The target is an Octopus protein annotated as P subunit p14-like isoform X2.

Target sequence: MKTLKLQRIVVKSPLRNWFLLVKIEFADQNNTIKAASFKSLLLMAVRSLHGEIAASANIFVRKFDEQKLETILMVPHTHLLHLWTSIITVTNLCDKACTLHVLQVSQHLMAIGNSSRQLSYPT

The binder is a nanobody, with this starting sequence: QLQLVESGGGLVQPGGSLRLSCEASGFTFSNAILGWYRQAPGKQRELVAFIDTDGTTNYADSVKGRFTISRDNAKNTVYLQMNSLRPEDTAIYYCAALEIEHNRLNGYWGKGTPVTVSS

A model of the two together, with the target as the first chain:
């Protein structure tokens, strides 16, 4: 059966994951945030802009550096637009004014800041 | 330099149809994920539909079966065909584009085109 001709056109897209290096810049440099709080607040922003289904499924925090306020997010290609639009609309985290900056994006975790440890570190 | 310009909005009665267009300039359109968002008065901007570089589409549940997103890479244009319009579809409709170039995200919003559905 040839029911898959249109779906052959689709094959390149659904299997890709993207890794985003994101910097959190608080207006007050003394402010910080924990990984779990950041993830919850980011998912709330995704939910607010895109709805519950987009918020629930496919965005993972792969690394969170509390000292540098940098994180590596993993998202499937199908949700990259959802994630990007949510990031650029964030103006605060826990009522602390901030801006989120996407510093790098790659299909390969190893290309982000040349950190191969993220690919080999199971947690 | 980099622009998204929406057109095709207007006033239409319930059950009617409109076709929105969004023309892009200044970036590589074929490498961009394209989306339509809308914002009703007093509400947050929400996704309506997006279309990937390979033509894969996704729709909000509220518009499935009524709206169709499409792209014409030769014309650098993304379309939203809106059928069976309802008053709750009243909003400003925005085009969005997300391009990945080198190791950076380049994202763009259009200025919006208003759609009003009322009798």
């Amino acid at each position: 059966m040839k029911t898959l001709k249109l779906q052959r056109i689709v094959v390149k897209s659904p299997l890709r994951n993207w890794f985003l290096l994101v910097k959190i810049e608080f207006a007050d440099q003394n402010n910080t945030i924990k990984a779990a709080s950041f993830k919850s607040l980011l998912l709330m922003a995704v939910r607010s802009l895109h709805g519950e289904i987009a918020a629930s499924a496919n965005i993972f925090v792969r690394k969170f550096d509390e000292q540098k306020l940098e994180t590596i997010l993993m998202v499937p290609h199908t949700h990259l637009l959802h994630l990007w639009t949510s990031i650029i609309t964030v103006t605060n985290l826990c009522d602390k004014a901030c801006t989120l900056h996407v510093l790098q994006v790659s299909q390969h975790l190893m290309a982000i800041g040349n950190s191969s440890r993220q690919l080999s570190y199971p947690t | 330099q980099l622009q998204l310009v929406e057109s095709g909005g207007g006033l239409v009665q319930p059950g009617g149809s409109l076709r929105l267009s969004c023309e892009a300039s200044g970036f590589t359109f074929s490498n961009a994920i394209l989306g339509w968002y809308r914002q009703a008065p007093g509400k947050q901007r929400e996704l309506v539909a997006f279309i990937d570089t390979d033509g894969t589409t996704n729709y909000a549940d509220s518009v499935k079966g009524r709206f169709t997103i499409s792209r014409d890479n030769a014309k650098n244009t993304v379309y939203l065909q809106m059928n069976s319009l309802r008053p709750e579809d009243t909003a400003i409709y925005y085009c969005a584009a997300l391009e990945i170039e080198h190791n950076r995200l380049n994202g763009y919003w259009g200025k919006g085109t208003p759609v009003t559905v009322s009798s």

The site on the target combines helical residues, including Leu49, His50, Leu80, Leu81, His82, Trp84 and Thr85, with strand residues such as Trp18, Leu20, Val102 and Val105. Numbering runs sequentially along each chain and follows no antibody scheme. All structures and outcomes here are computed rather than measured.

Each mutant is compared with the working design, the best so far, which is initially the starting sequence.

## Positions 33 and 97

This mutant has threonine in place of Ile33 and serine in place of Ala97. Ile33, in CDR1, rests against target Leu81, while Ala97, in CDR3, grazes target Trp84. The mutant is predicted to be a weaker binder. Its placement is uncertain, and neither edit can be blamed separately.

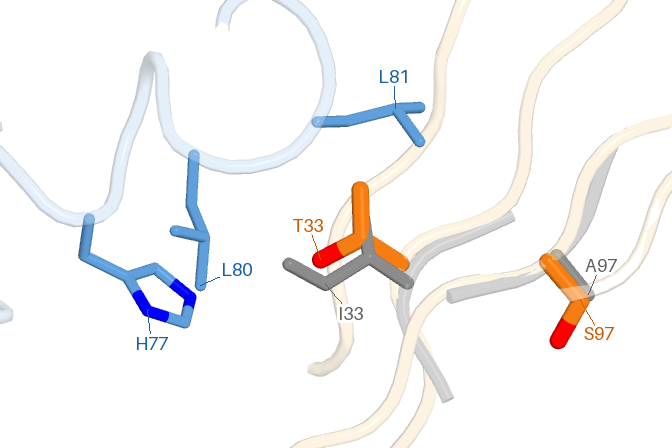
Threonine in place of Ile33 and serine in place of Ala97, with old side chains gray, new ones orange, and target His77, Leu80 and Leu81 blue. Throughout, dashed lines are the polar contacts of just the one model drawn; the description keeps to bonds found in a majority of the models.

## Position 105

The edit is proline in place of Leu105, a CDR3 residue nestled among target Leu20, Trp84, Val102 and Val105. With proline introduced, the computed verdict is impaired binding. No reliable pose emerges, but proline probably fills this hydrophobic patch less well.

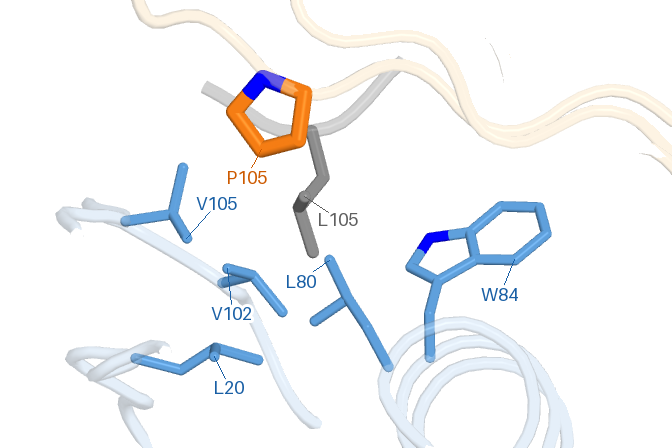
Proline in place of Leu105, overlaid on the earlier pose with target Leu20, Trp84, Val102 and Val105.

## Positions 103 and 105

Here arginine in place of Asn103 accompanies proline in place of Leu105. Asn103, also in CDR3, forms a backbone-to-backbone hydrogen bond with target Val105, part of the patch that binder Leu105 covers. The modelled interface binds worse. The pose is unresolved, though proline alone could account for the decline.

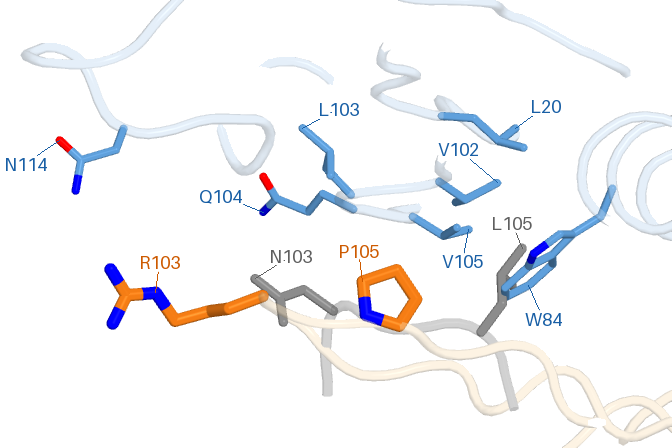
Arginine in place of Asn103 and proline in place of Leu105, with target Leu20, Trp84 and Val102 through Val105.

## Positions 56 and 98

The edits are tyrosine in place of Thr56 and glutamate in place of Leu98. Thr56, in CDR2, has no consistent target contact, whereas Leu98, in CDR3, lies against target Leu80, Leu81 and Trp84. This form is predicted to perform far worse than the working design. It cannot be placed reliably. Burying a charge among hydrophobic residues is a plausible cost, although the edits are not separated.

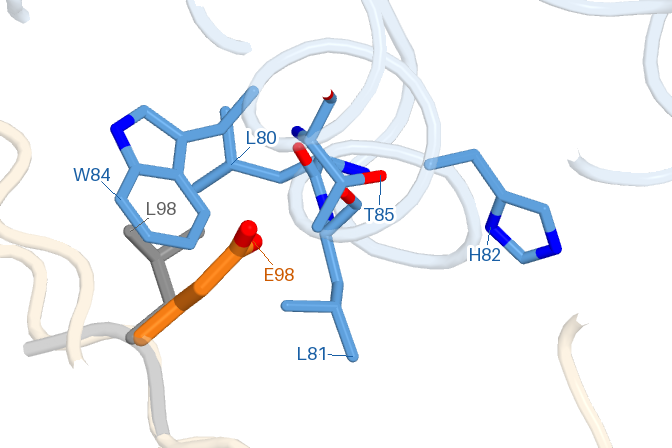
Glutamate in place of Leu98, overlaid on the earlier pose with target Leu80, Leu81 and Trp84.

## Positions 50 and 108

This mutant carries tyrosine in place of Phe50 and leucine in place of Tyr108. Phe50, in CDR2, contacts target Thr78 and His82, and Tyr108, in CDR3, brushes target Trp84. With both edits, engagement is expected to be greatly enhanced, and this becomes the working design.

Tyr50 hydrogen-bonds to the backbone of target Thr78 and sits against target Leu81 and His82. Framework Tyr37 gains a hydrogen bond to target His50, while binder Leu108 remains peripheral. The added hydroxyl is a plausible contributor, but the gain belongs to the pair.

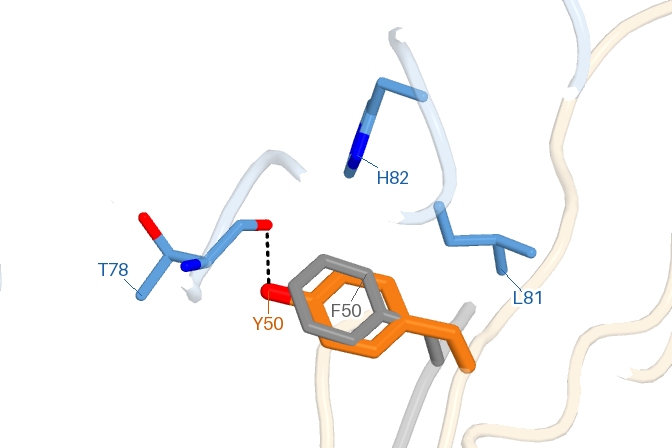
Tyrosine in place of Phe50, with target Thr78, Leu81 and His82.

## Position 103

Now arginine in place of Asn103 appears alone. The asparagine touches target Gln104 and bonds through its backbone to target Val105. The mutant is predicted to be about as effective a binder, so Asn103 stays.

Arginine keeps the backbone bond and adds a hydrogen bond to the backbone of target Ala111, while binder Ile33 loses contact with target Leu80. A main-chain bond needs no particular side chain, which may explain the tolerance.

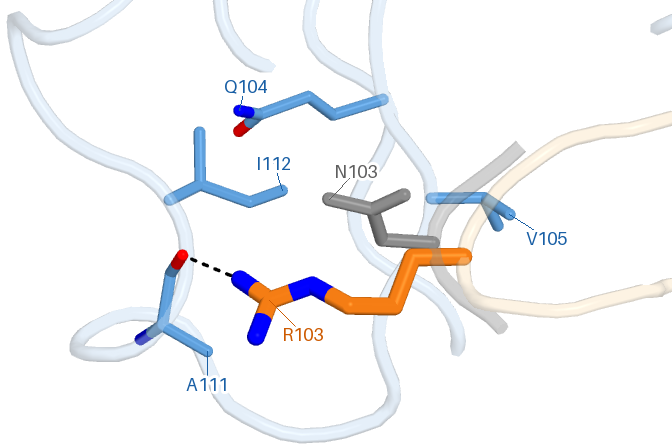
Arginine in place of Asn103, with target Gln104, Val105 and Ala111.

## Positions 34 and 98

The edits are phenylalanine in place of Leu34 and glutamine in place of Leu98. Leu34, in CDR1, scarcely reaches target Leu81, while Leu98 meets target Leu80, Leu81 and Trp84. The computed verdict is severely impaired binding, with no dependable pose. A polar amide probably suits that hydrophobic cluster poorly, though the bulkier phenylalanine may also contribute.

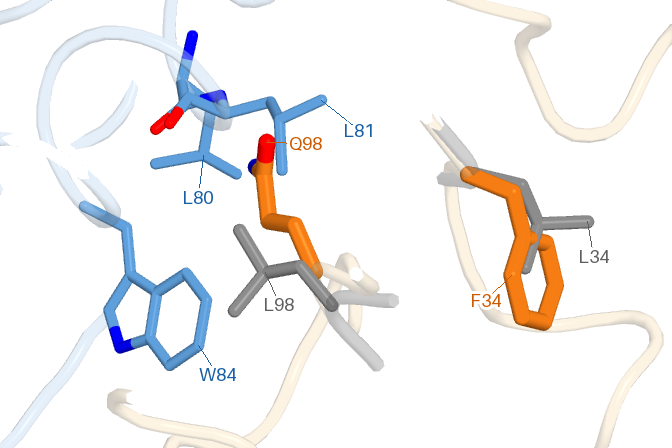
Phenylalanine in place of Leu34 and glutamine in place of Leu98, overlaid on the earlier pose with target Leu80, Leu81 and Trp84.

## Position 50

Next comes asparagine in place of Tyr50, which bonds to the backbone of target Thr78 and leans on target Leu81 and His82. The modelled interface binds better, and the edit is carried forward. Asn50 trades those contacts for a hydrogen bond to target His82, suggesting that a well-placed polar group matters more here than an aromatic ring.

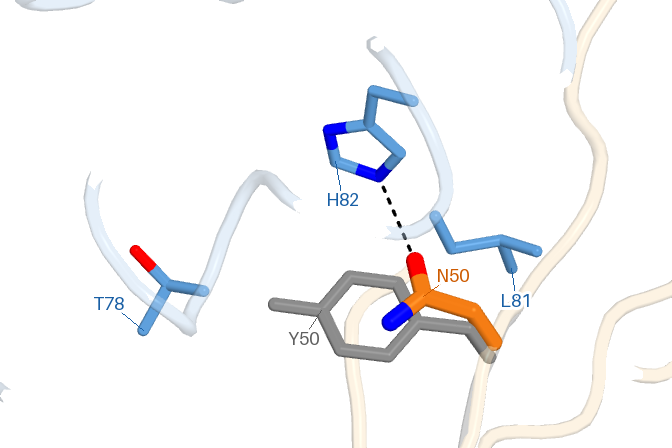
Asparagine in place of Tyr50, with target Thr78, Leu81 and His82.

## Position 105 revisited

The updated working design receives proline in place of Leu105, which still contacts target Leu20, Trp84, Val102 and Val105. This form is predicted to perform far worse.

Proline retains only the two valines, and the binder shifts. Despite new contacts from binder Asp52 and Ile100, framework Tyr37, Gln44 and Leu47 lose their hydrogen bonds to target His50, Ser48 and Leu49, respectively. Leucine's reach may therefore help seat the whole nanobody.

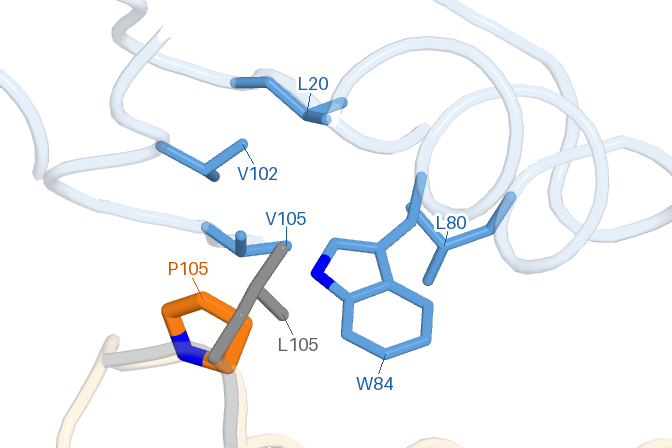
Proline in place of Leu105, with target Leu20, Trp84, Val102 and Val105.

## Position 58

The edit is glycine in place of Asn58, a CDR2 residue that only skims target His82. Engagement is expected to be enhanced, and Gly58 joins the working design. Glycine makes no lasting target contact, and framework Arg45 loses its contact with target Leu49. The contacts do not explain the gain.

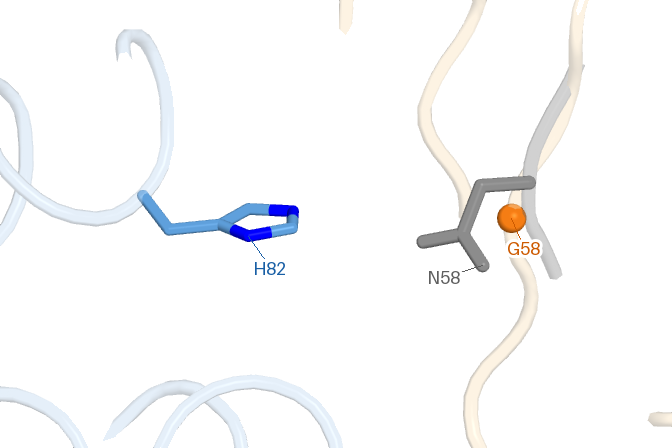
Glycine in place of Asn58, with target His82.

## Positions 103 and 107

This mutant has histidine in place of Asn103 and phenylalanine in place of Gly107, both in CDR3. Asn103 engages target Gln104 and Val105, while Gly107 hardly meets target Trp84. The mutant is predicted to be a much weaker binder.

His103 lacks the backbone bond to target Val105. Phe107 presses against target Trp84, Thr85 and Ile88, but binder Leu105 loses target Val102, and framework Trp109 loses target Ile88. Either edit could be disturbing the loop.

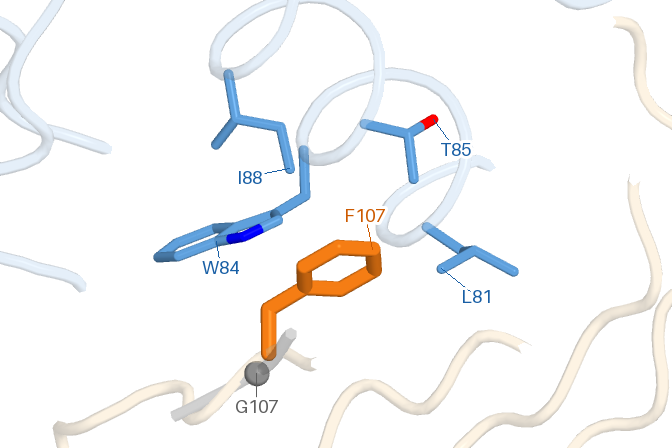
Phenylalanine in place of Gly107, with target Trp84, Thr85 and Ile88.

## Position 98

The edit is methionine in place of Leu98, which sits against target Leu80, Leu81 and Trp84. The computed verdict is a large loss of binding. Methionine touches the same residues, while contacts elsewhere rearrange, with binder Leu105 losing target Val105. Hydrophobicity alone seems insufficient, and a flexible, unbranched chain may fit less snugly.

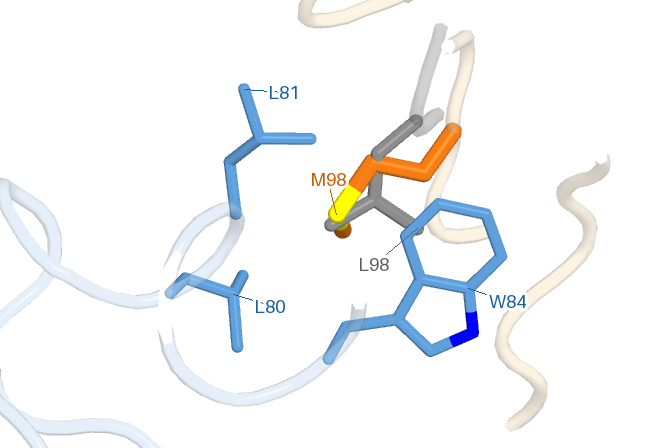
Methionine in place of Leu98, with target Leu80, Leu81 and Trp84.

## Position 107

Here the sole edit is phenylalanine in place of Gly107, which lies at the edge of target Trp84. The modelled interface binds far worse. The ring again meets target Trp84, Thr85 and Ile88, but binder Asn103 loses its backbone bond to target Val105, and binder Leu105 exchanges target Val102 for Leu80. The added bulk apparently loosens the hold of CDR3 on the target strand.

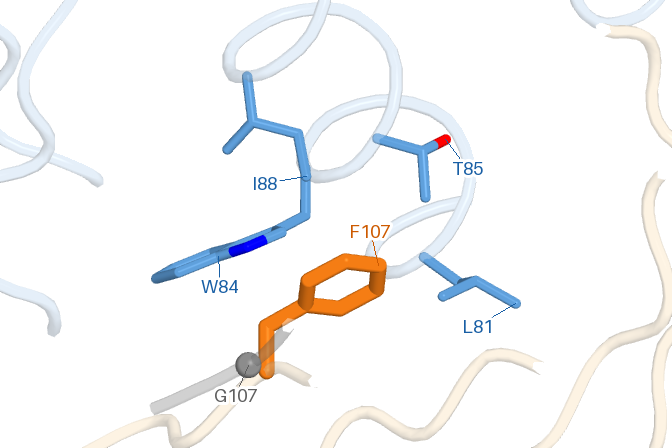
Phenylalanine in place of Gly107, with target Leu81, Trp84, Thr85 and Ile88.

## Position 50 revisited

This mutant puts leucine in place of Asn50, the hydrogen-bond partner of target His82. It is predicted to perform far worse than the working design. Leucine only grazes that histidine, and framework Tyr37 and Leu47 lose, respectively, their hydrogen bond and packing with target His50. Since leucine and asparagine are similar in size, the missing polar group is the likely cause.

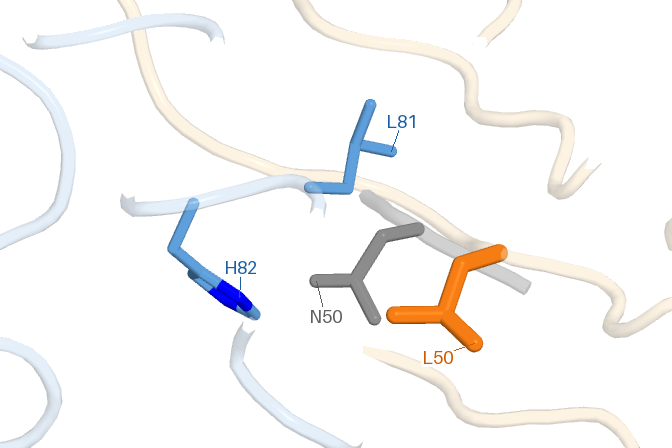
Leucine in place of Asn50, with target Leu81 and His82.

## Position 98 revisited

The edit is isoleucine in place of Leu98, again facing target Leu80, Leu81 and Trp84. Engagement is expected to be roughly preserved, and Leu98 stays. Isoleucine keeps the same partners, with some rearrangement at binder Ile100 and Leu105. Set beside methionine, this suggests a preference for compact, branched hydrophobic side chains.

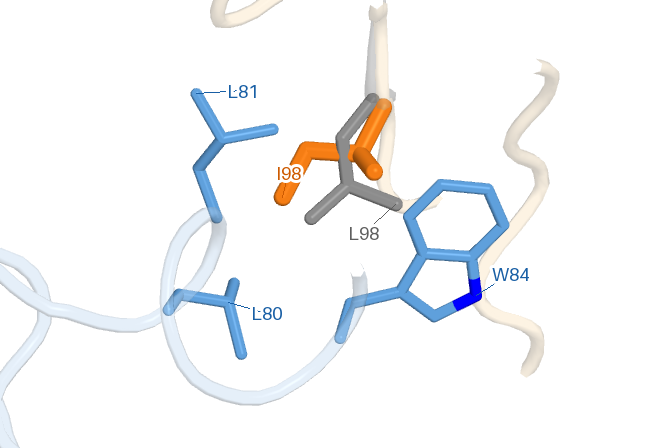
Isoleucine in place of Leu98, with target Leu80, Leu81 and Trp84.

## Position 108

This mutant has isoleucine in place of Leu108, which makes only glancing contact with target Trp84. It is predicted to be a weaker binder, so leucine is retained. Isoleucine is just as peripheral, and the contacts leave the difference unexplained.

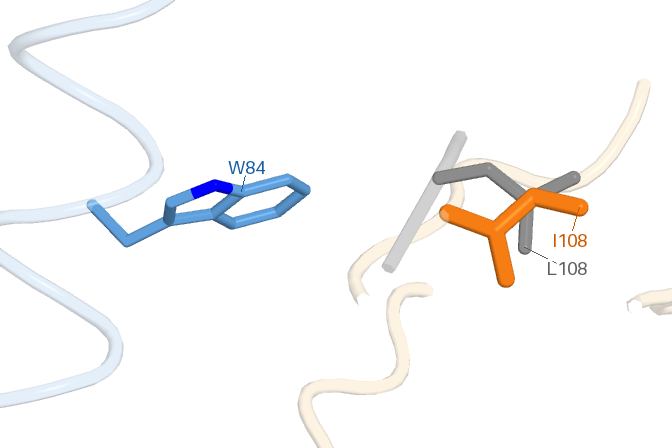
Isoleucine in place of Leu108, with target Trp84.

## The final design

The overall best carries asparagine in place of Phe50, glycine in place of Asn58 and leucine in place of Tyr108. It is predicted to bind far better than the start, with a confidently modelled interface.

Final sequence: QLQLVESGGGLVQPGGSLRLSCEASGFTFSNAILGWYRQAPGKQRELVANIDTDGTTGYADSVKGRFTISRDNAKNTVYLQMNSLRPEDTAIYYCAALEIEHNRLNGLWGKGTPVTVSS

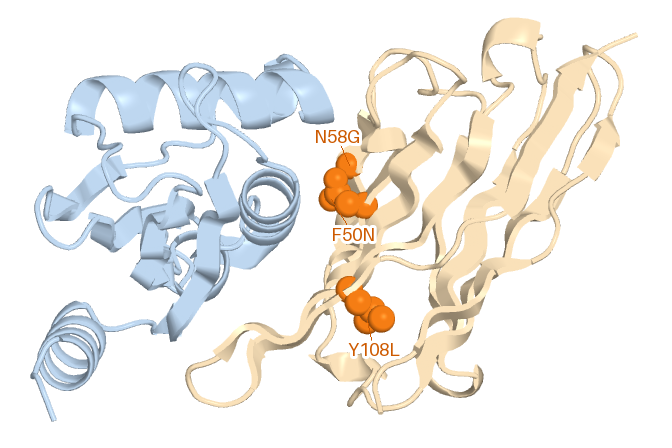
The final complex, with the target pale blue, the binder pale orange and side chains that differ from the start as orange spheres.

The predictions favor a CDR3 that fits the hydrophobic surface around target Trp84, with leucine or isoleucine at binder position 98 and leucine at 105. Binder Ile100 covers target Trp18 and Leu80, and either asparagine or arginine at binder position 103 maintains the backbone bond to target Val105.

In CDR2, they favor a hydrogen-bonding side chain at 50, with asparagine the best tried. Binder Ile33 and Asp52 and framework Tyr37, Gln44, Leu47 and Trp109 complete the interface. Gly58 and Leu108 of the binder are preferred despite little direct contact.

In the binder, the predictions argue against proline at 105, a bulky ring at 107, leucine at 50, isoleucine at 108 and methionine at 98. Polar or charged residues at 98 also look unfavorable, although they appear only alongside other edits.